Researcher: The target is the ADF-H domain of Saccharomyces cerevisiae twinfilin-1: PLSLTFRVNSEKPINEILDSEGKNLIIFQIDPSNETIQIVQSDTCPSVDELYIDLPGPSYTIFRQGDSSFFIYSCPSGSKVKDRMIYASNKNGFINYLKNDQKIAFSKVVEIGDFVELDKSLLMATNK

The starting antibody Fv, numbered sequentially along each chain, is: VH: EVQLVQSGAEVKKPGESLKISCKGSGYTFIFALVGWVRQMPGKGLEWMGIILPVYGDARYSPSFQGQVTISADKSITTAYLQWSSLKASDTAMYYCARIDEDTGNIYWGQGTLVTVSS VL: DIVMTQTPLSSPVTLGQPASISCRSSQSLLNLDGNNDLSWLQQRPGQPPRLLIYDATNRASGVPDRFSGSGAGTDFTLKISRVEAEDVGVYYCMQLYTVSHTFGGGTKVEIK

In silico complex, binder last:
């Protein structure tokens, strides 16, 4: 299903964090106990080279560089099967929520296992 | 007490449809991983696929993708295994299993024997 | 899919003697919590499978202490210290590391 099952728990709209506060990196994790998608980090990451995500489980990340916005789904090897299924099942619904409700569209959706697998060249702007 | 009770044995002909059930009790059904296992006569165990009932999306092993449908009805705490058109080679014992990743426990249904013959 | 290779295929054992069953996985089963996602199952004749060991080494509730599991990563062993008549059946290793779980081929334990 494409509908969002979990409630997004954020004090500010996600688009305000990106647009008004000047953040270009937001990392989310699902909290099944509270049935929410939580922001676990928001930050200003100066360059792709400084982009590192070291979390002990799956996550969703928004990363903006230039005019491009990226959605990174990270699912590390050895994550619980339940967590893998939860994040996989909510990914598209969350992307749709970000697009339709928060007006955040992505140039690219990137799926990786461990963060070291991220091909940072995919995040460099492929400007025309 | 965790219990998984499967529907009764079935005798079917090739080409017929079939839906067998696995009713769970004694645990929180919608957040429990439920899987299905095939055991052909005289053979070992084969994992068919798994479902997390809260989302309803099933994941299948490659050998079974497109061959069966795994589903759940949260309102009656029941998981299902379904064929649209049975083959003689579907003759087997089918088990459901509830996997509890937090405790490491695996709970098994009693099995459903499906016999498909002319 | 992770391939689980189980040996021996058959283990005839004299009553009261030990049995040892080996299971090898095609990749490491060590998860992020530091546990090996490997379980051992027993299937007595005509019965559904029964969990014996989870996380490679932990005995499930109600399982006699003559059953023990060991190993890590890709190599795992189930031992029965003194085989009893009720231990006759087929034993399977099972990986729970990936969404698509897989079983070993089974080891038949029988009294000779």

Modeller: All structures and binding effects discussed here are predicted, not measured.

Researcher: The first trial makes heavy-chain L33D and E101Y. Leu33 rests against target Val81 and Lys82, while Glu101 hydrogen-bonds to their backbone and contacts target Lys80. Would these substitutions compromise the binder's hold?

Modeller: Yes, severely, by prediction. No reliable pose emerges, so the start remains the current lead. A charge in place of leucine may spoil a nonpolar contact, and tyrosine probably cannot reproduce the carboxylate's backbone bonds.

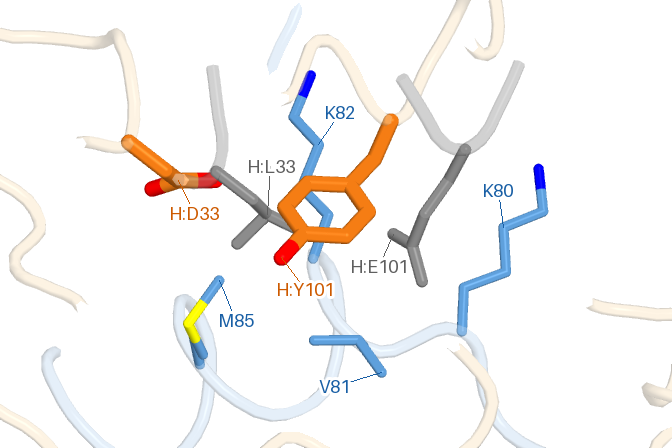
Heavy-chain E101Y and L33D near target Lys80, Val81, Lys82 and Met85, with old side chains gray, new ones orange and target residues blue. Each close-up shows one of several predicted models, with close polar atoms joined by dashes; the text follows the consensus of the predictions, so the two can differ.

Researcher: Next come heavy-chain L52T and E101F with light-chain D33Q. Leu52 contacts target Lys82, Met85 and Ile86, Glu101 makes those backbone bonds, and Asp33 grazes target Lys80. Does this weaken binding?

Modeller: Yes, predicted binding falls far below the current lead's, again without a dependable pose. Phenylalanine's side chain cannot make those hydrogen bonds, and threonine offers the target helix less nonpolar surface. Either could be responsible.

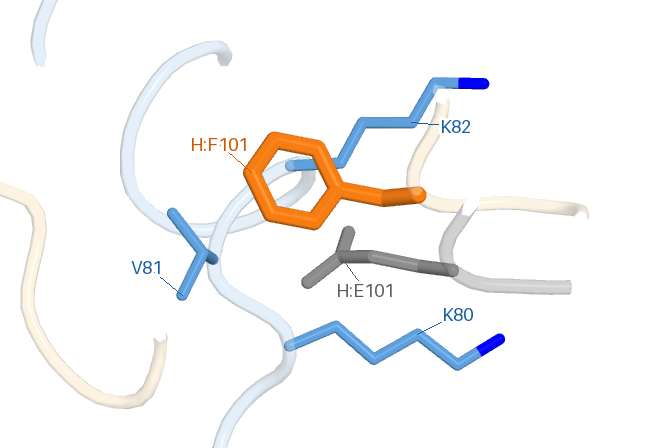
Heavy-chain E101F beside target Lys80, Val81 and Lys82.

Researcher: In light-chain CDR-L3, Tyr97 hydrogen-bonds to the backbone of target Gly78, Val99 contacts target Val81 and Arg84, and His101 brushes that same Val81. Is binding diminished with Y97H, V99Y and H101V?

Modeller: No, it is predicted to be undiminished, and the current lead stays. His97 and Tyr99 only skim the target, and Val101 makes no lasting contact. Heavy-chain Phe31 gains packing against target Pro32 and Ile86, which may compensate, though other heavy-chain contacts are lost.

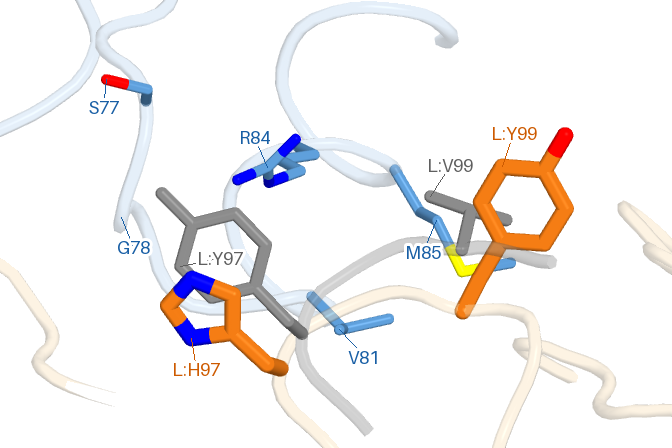
Light-chain Y97H and V99Y near target Gly78, Val81 and Arg84.

Researcher: Heavy-chain Leu33 and Leu52 and light-chain Val99 all lie against the target helix, between Val81 and Ile86. Do heavy-chain L33F and L52Q with light-chain V99K push affinity up or down?

Modeller: Far down, in the prediction, with no trustworthy pose. Extra bulk, a polar amide and a positive charge near target Arg84 could each disturb this largely nonpolar packing.

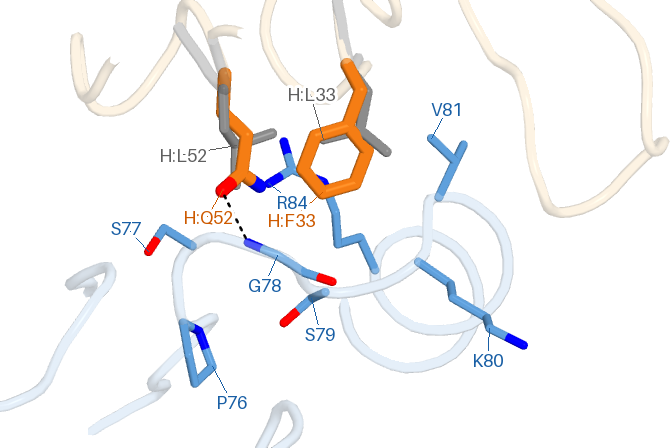
Heavy-chain L33F and L52Q, with the old binder laid onto the new pose, near target Pro76 through Val81 and Arg84.

Researcher: Heavy-chain D100E and N105D and light-chain T57S replace residues with no persistent target contact. Is it true that binding would be unaffected?

Modeller: Yes, predicted binding is essentially unaffected, and none is kept. The new residues also stay clear of the target, which probably explains it. Elsewhere, light-chain Asp33 gains a salt bridge to target Lys80, while heavy-chain Tyr55 loses target Asn90.

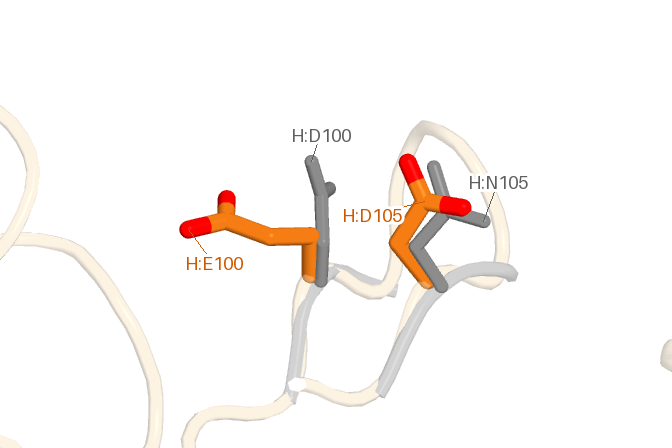
Heavy-chain D100E and N105D, with no target residue close enough to draw.

Researcher: Heavy-chain Tyr55 touches target Thr5, Ile86 and Ser89 and hydrogen-bonds to Asn90. Is a variant pairing Y55H with heavy-chain E101M, at the backbone-binding glutamate, a stronger binder?

Modeller: No, it is predicted to be much weaker. His55 keeps only target Ser89 and Asn90. Met101 contacts target Lys82 and Ile86 but loses the bond to Val81, and heavy-chain Asp102 loses its salt bridge to target Lys80. Every variant lacking Glu101 fares badly, suggesting an anchor, although it is never changed alone.

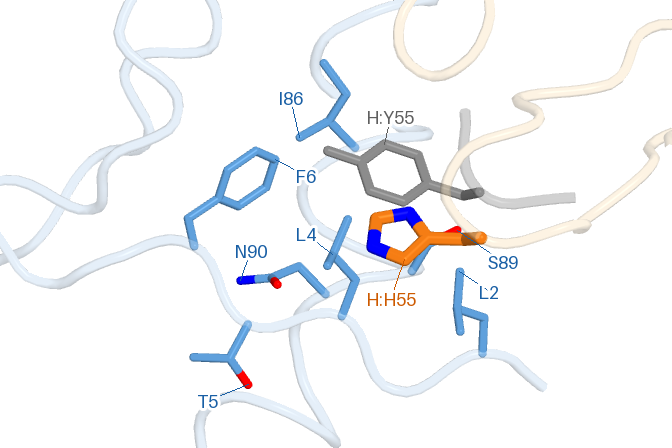
Heavy-chain Y55H near target Thr5, Phe6, Ile86, Ser89 and Asn90.

Researcher: Now take heavy-chain I51K and L52D with light-chain H101M. Ile51 and His101 lightly touch target Met85 and Val81, respectively, and Leu52 sits against the helix. Would the hold be compromised?

Modeller: Probably, though the prediction leaves some doubt. Asp52 forms a salt bridge with target Lys82 but gives up Met85, Lys51 remains marginal, and Met101 settles against target Val81. The bridge may not repay the cost of burying a charge beside target Ile86.

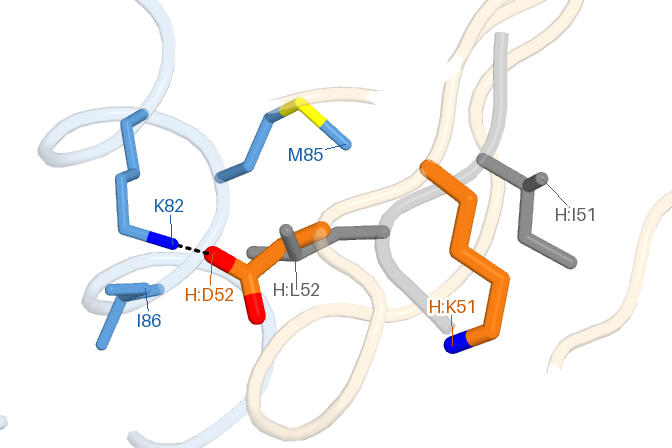
Heavy-chain L52D and I51K near target Lys82, Met85 and Ile86.

Researcher: Heavy-chain Arg59 skims target Met85, Ala88 and Ser89, while light-chain Asn31 and Tyr97 meet target Gly78. Does heavy-chain R59F with light-chain N31L and Y97H weaken binding?

Modeller: Yes, it is predicted to. Phe59 contacts target Met85 and Leu31 keeps target Gly78, but His97 loses the backbone hydrogen bond, and heavy-chain Asp102 loses its salt bridge. Since Y97H is tolerated in an earlier combination, I cannot blame it alone.

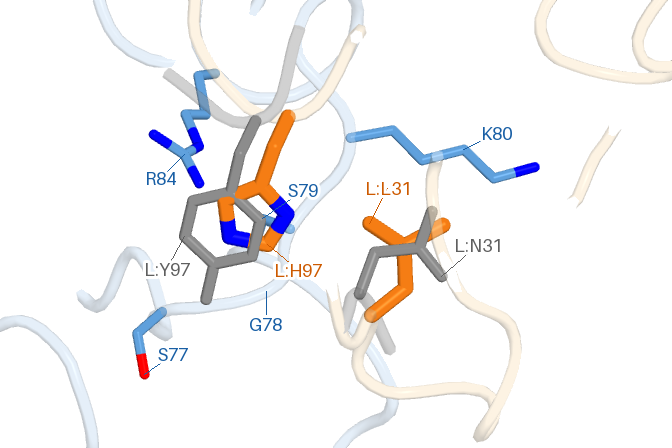
Light-chain Y97H and N31L near target Ser77 through Lys80 and Arg84.

Researcher: Heavy-chain Y55I replaces the tyrosine bonded to target Asn90, and light-chain T98V replaces a threonine grazing target Val81. Is binding diminished in this variant?

Modeller: No, predicted binding is enhanced, and this becomes the current lead. Ile55 gives up the hydrogen bond and nestles against target Phe6, Met85 and Ile86, a hydrophobic patch that plausibly suits an aliphatic side chain. Val98 stays peripheral but may contribute, as nearby light-chain His101 now presses against target Val81.

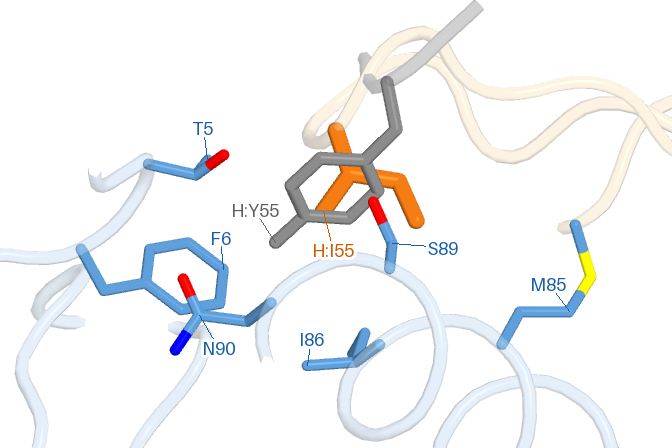
Heavy-chain Y55I near target Phe6, Met85, Ile86 and Asn90.

Researcher: From there, heavy-chain I55V shortens that isoleucine, light-chain V98T restores the peripheral threonine, and light-chain V99T changes a valine touching target Val81 and Met85. In your opinion, does affinity move up or down?

Modeller: Neither, by prediction, so the current lead stands. Val55 contacts target Phe6, Ile86 and Ser89, and its backbone bonds to target Ser3. Thr99 preserves valine's contacts, and Thr98 remains marginal. Similar branched shapes seem to serve about equally.

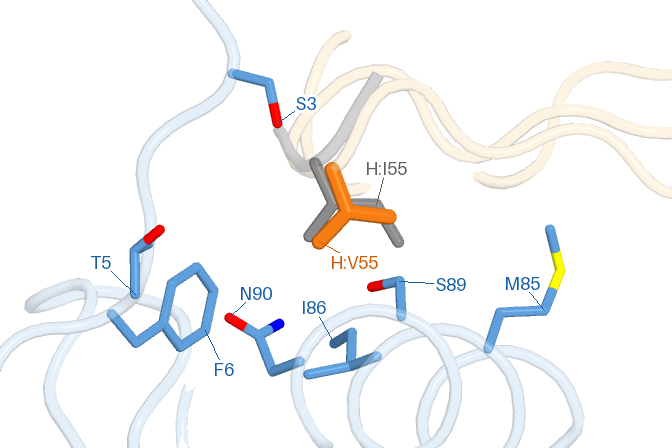
Heavy-chain I55V near target Ser3, Phe6, Ile86 and Ser89.

Researcher: Consider heavy-chain R59M with light-chain Y97L and H101A. Arg59 brushes the helix, Tyr97 bonds to target Gly78, and His101 contacts target Val81. Is it true that these leave binding unaffected?

Modeller: No, binding is expected to drop. Met59 reaches target Met85, but Leu97 loses the hydrogen bond and Ala101 has no stable contact. Light-chain Asn31 also leaves target Gly78, and heavy-chain Asp102 loses its salt bridge. A looser grip on this loop and the start of the helix is a plausible cause.

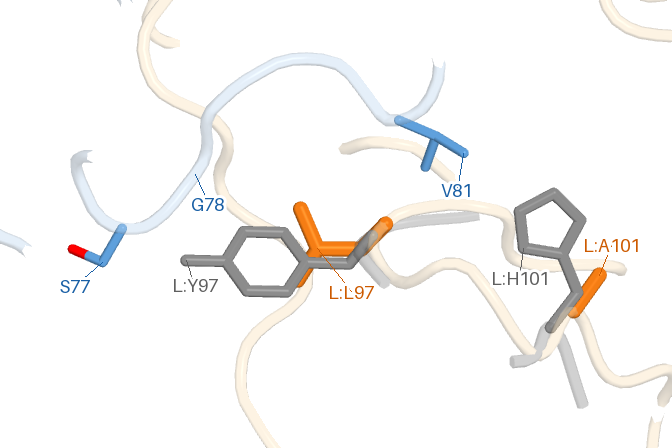
Light-chain Y97L and H101A near target Ser77, Gly78 and Val81.

Researcher: Heavy-chain Phe31 now only grazes target Pro32, Ser33 and Lys82, heavy-chain Val54 contacts target Glu35, and light-chain Asp33 hardly reaches target Lys80. Is the variant with heavy-chain F31Y and V54L and light-chain D33E a stronger binder?

Modeller: Yes, it is predicted to be stronger, and it becomes the current lead. Tyr31 hydrogen-bonds to target Glu35 and, through its backbone, to target Lys82. Leu54 adds target Phe6, and Glu33 forms a salt bridge with target Lys80. Each side chain reaches a little farther, which probably helps, though their shares cannot be separated.

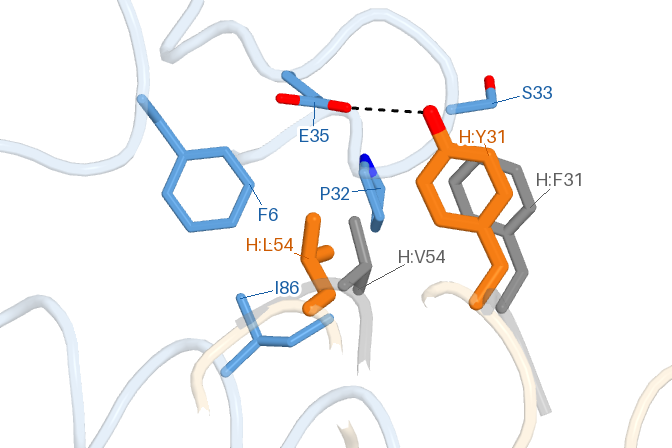
Heavy-chain F31Y and V54L near target Phe6, Pro32, Ser33 and Glu35.

Researcher: Heavy-chain Gly56 has no regular target contact, and light-chain Val99 touches target Val81, Arg84 and Met85. Would G56S and V99T compromise the hold?

Modeller: Unlikely; the modelled hold stays about the same, and the current lead is retained. Ser56 stays off the target, while Thr99 keeps target Val81 and Met85, presumably because it resembles valine in shape.

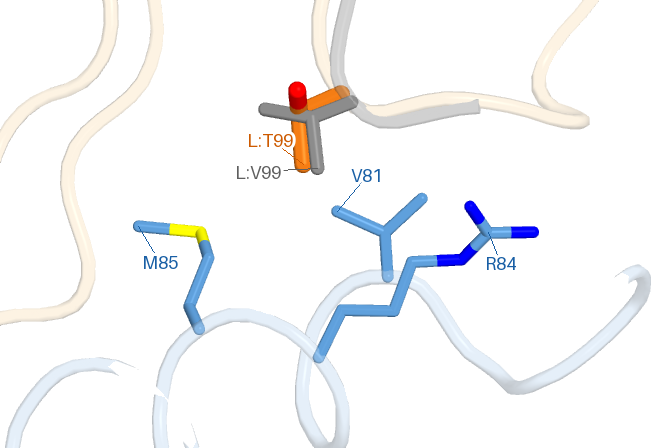
Light-chain V99T beside target Val81, Arg84 and Met85.

Researcher: Another trial combines heavy-chain T28D, I30K and G56S. Of the old residues, only Ile30 touches the target, faintly, at Glu35. Does this weaken binding?

Modeller: No, it slightly strengthens predicted binding, and all three enter the current lead. Lys30 forms a salt bridge with target Glu35, whereas Asp28 and Ser56 make no sustained contact. The charge pair is the likeliest explanation, though it is not tested alone.

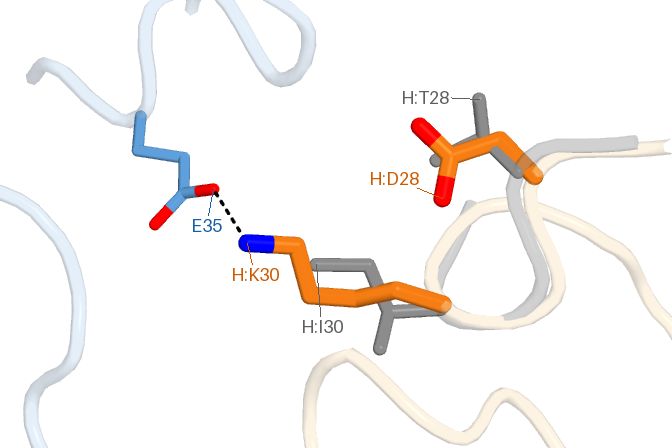
Heavy-chain I30K and T28D with target Glu35.

Researcher: Heavy-chain Arg59 now rests on target Met85, and light-chain Asn31 on target Gly78. Is binding diminished with R59W and N31A?

Modeller: No, computed binding is about level, so the current lead stays. Trp59 covers target Met85 and Ala88, perhaps offsetting Ala31's fainter contact. Heavy-chain Asp102 loses its salt bridge here too, so that loss need not be costly.

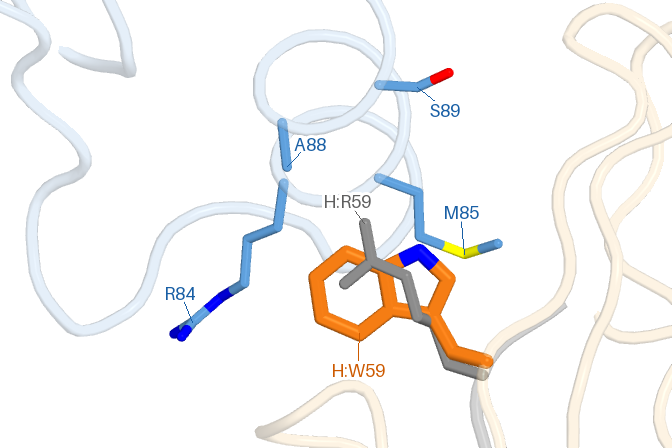
Heavy-chain R59W near target Arg84, Met85, Ala88 and Ser89.

Researcher: Heavy-chain Lys30 pairs with target Glu35, heavy-chain Leu54 spans target Phe6 and Glu35, and light-chain Val99 lies on the helix. Which way do K30R, L54V and V99T push affinity?

Modeller: Down, according to the prediction. Arg30 keeps the salt bridge, but Val54 scarcely reaches the target and Thr99 loses target Arg84. Because V99T is tolerated elsewhere, the shorter side chain at heavy-chain position 54 is my main suspect.

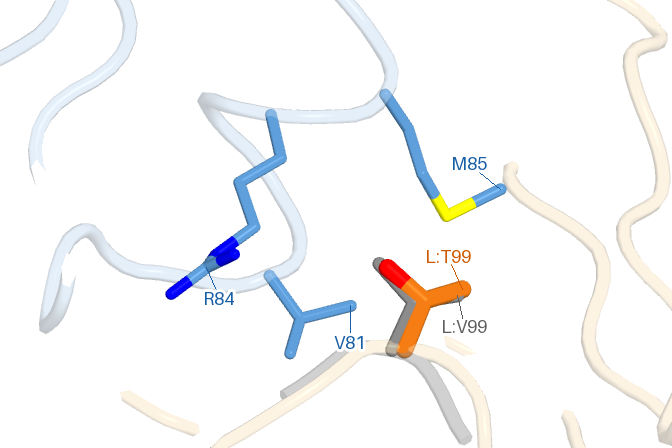
Light-chain V99T with target Val81, Arg84 and Met85.

Researcher: Heavy-chain Y31F and L54V and light-chain E33D restore the starting residues at contacts with target Glu35, Phe6 and Lys80. Is it true that binding would be unaffected?

Modeller: No, predicted binding drops. Phe31 contacts target Pro32 but has no hydroxyl for target Glu35, Val54 loses its packing, and Asp33 makes no salt bridge. This supports the inference that extra reach helps these positions as a group.

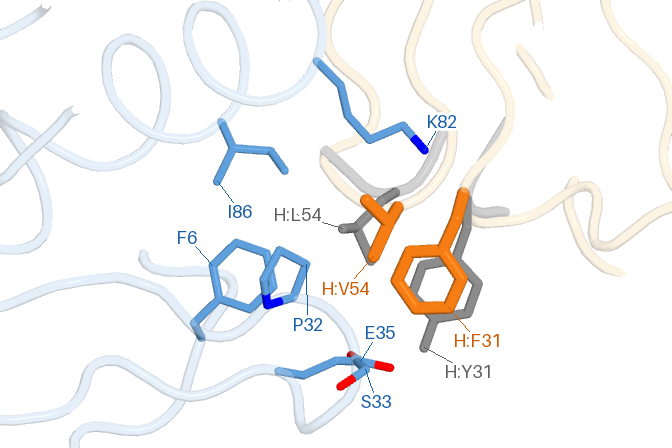
Heavy-chain Y31F and L54V near target Phe6, Pro32, Glu35 and Lys82.

Researcher: Which design ranks best overall?

Modeller: The one carrying heavy-chain T28D, I30K, F31Y, V54L, Y55I and G56S with light-chain D33E and T98V. It is predicted to bind far better than the start, with a confidently modelled interface: VH: EVQLVQSGAEVKKPGESLKISCKGSGYDFKYALVGWVRQMPGKGLEWMGIILPLISDARYSPSFQGQVTISADKSITTAYLQWSSLKASDTAMYYCARIDEDTGNIYWGQGTLVTVSS VL: DIVMTQTPLSSPVTLGQPASISCRSSQSLLNLEGNNDLSWLQQRPGQPPRLLIYDATNRASGVPDRFSGSGAGTDFTLKISRVEAEDVGVYYCMQLYVVSHTFGGGTKVEIK

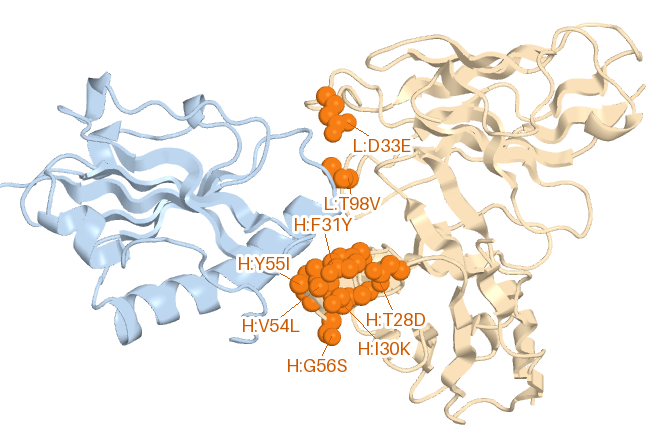
The whole final complex, with the target pale blue, the binder pale orange and side chains that differ from the start as orange spheres.

Researcher: What does this target want from a binder?

Modeller: The predictions favor nonpolar cover for the target helix around Val81, Met85 and Ile86, supplied by heavy-chain Leu33, Ile50 and Leu52 and by valine or similarly shaped threonine at light-chain position 99. Leucine at heavy-chain position 54 and isoleucine or valine at 55 extend that cover to target Phe6.

Around this core, they favor well-placed polar partners. Heavy-chain Glu101 bonds to the backbone of target Val81 and Lys82, while light-chain Glu33 and heavy-chain Asp102 pair with target Lys80. Heavy-chain Lys30 and Tyr31 offer target Glu35 a positive charge and a hydroxyl, and light-chain Leu32 and Tyr97 hold the loop at target Gly78.

They argue against replacing heavy-chain Glu101 with aromatic or nonpolar residues, putting charge or bulk at heavy-chain 33, making heavy-chain 52 polar, shortening heavy-chain Leu54, or trimming light-chain Tyr97 and His101 to leucine and alanine. These substitutions all come in combinations, so each single-position preference remains an inference.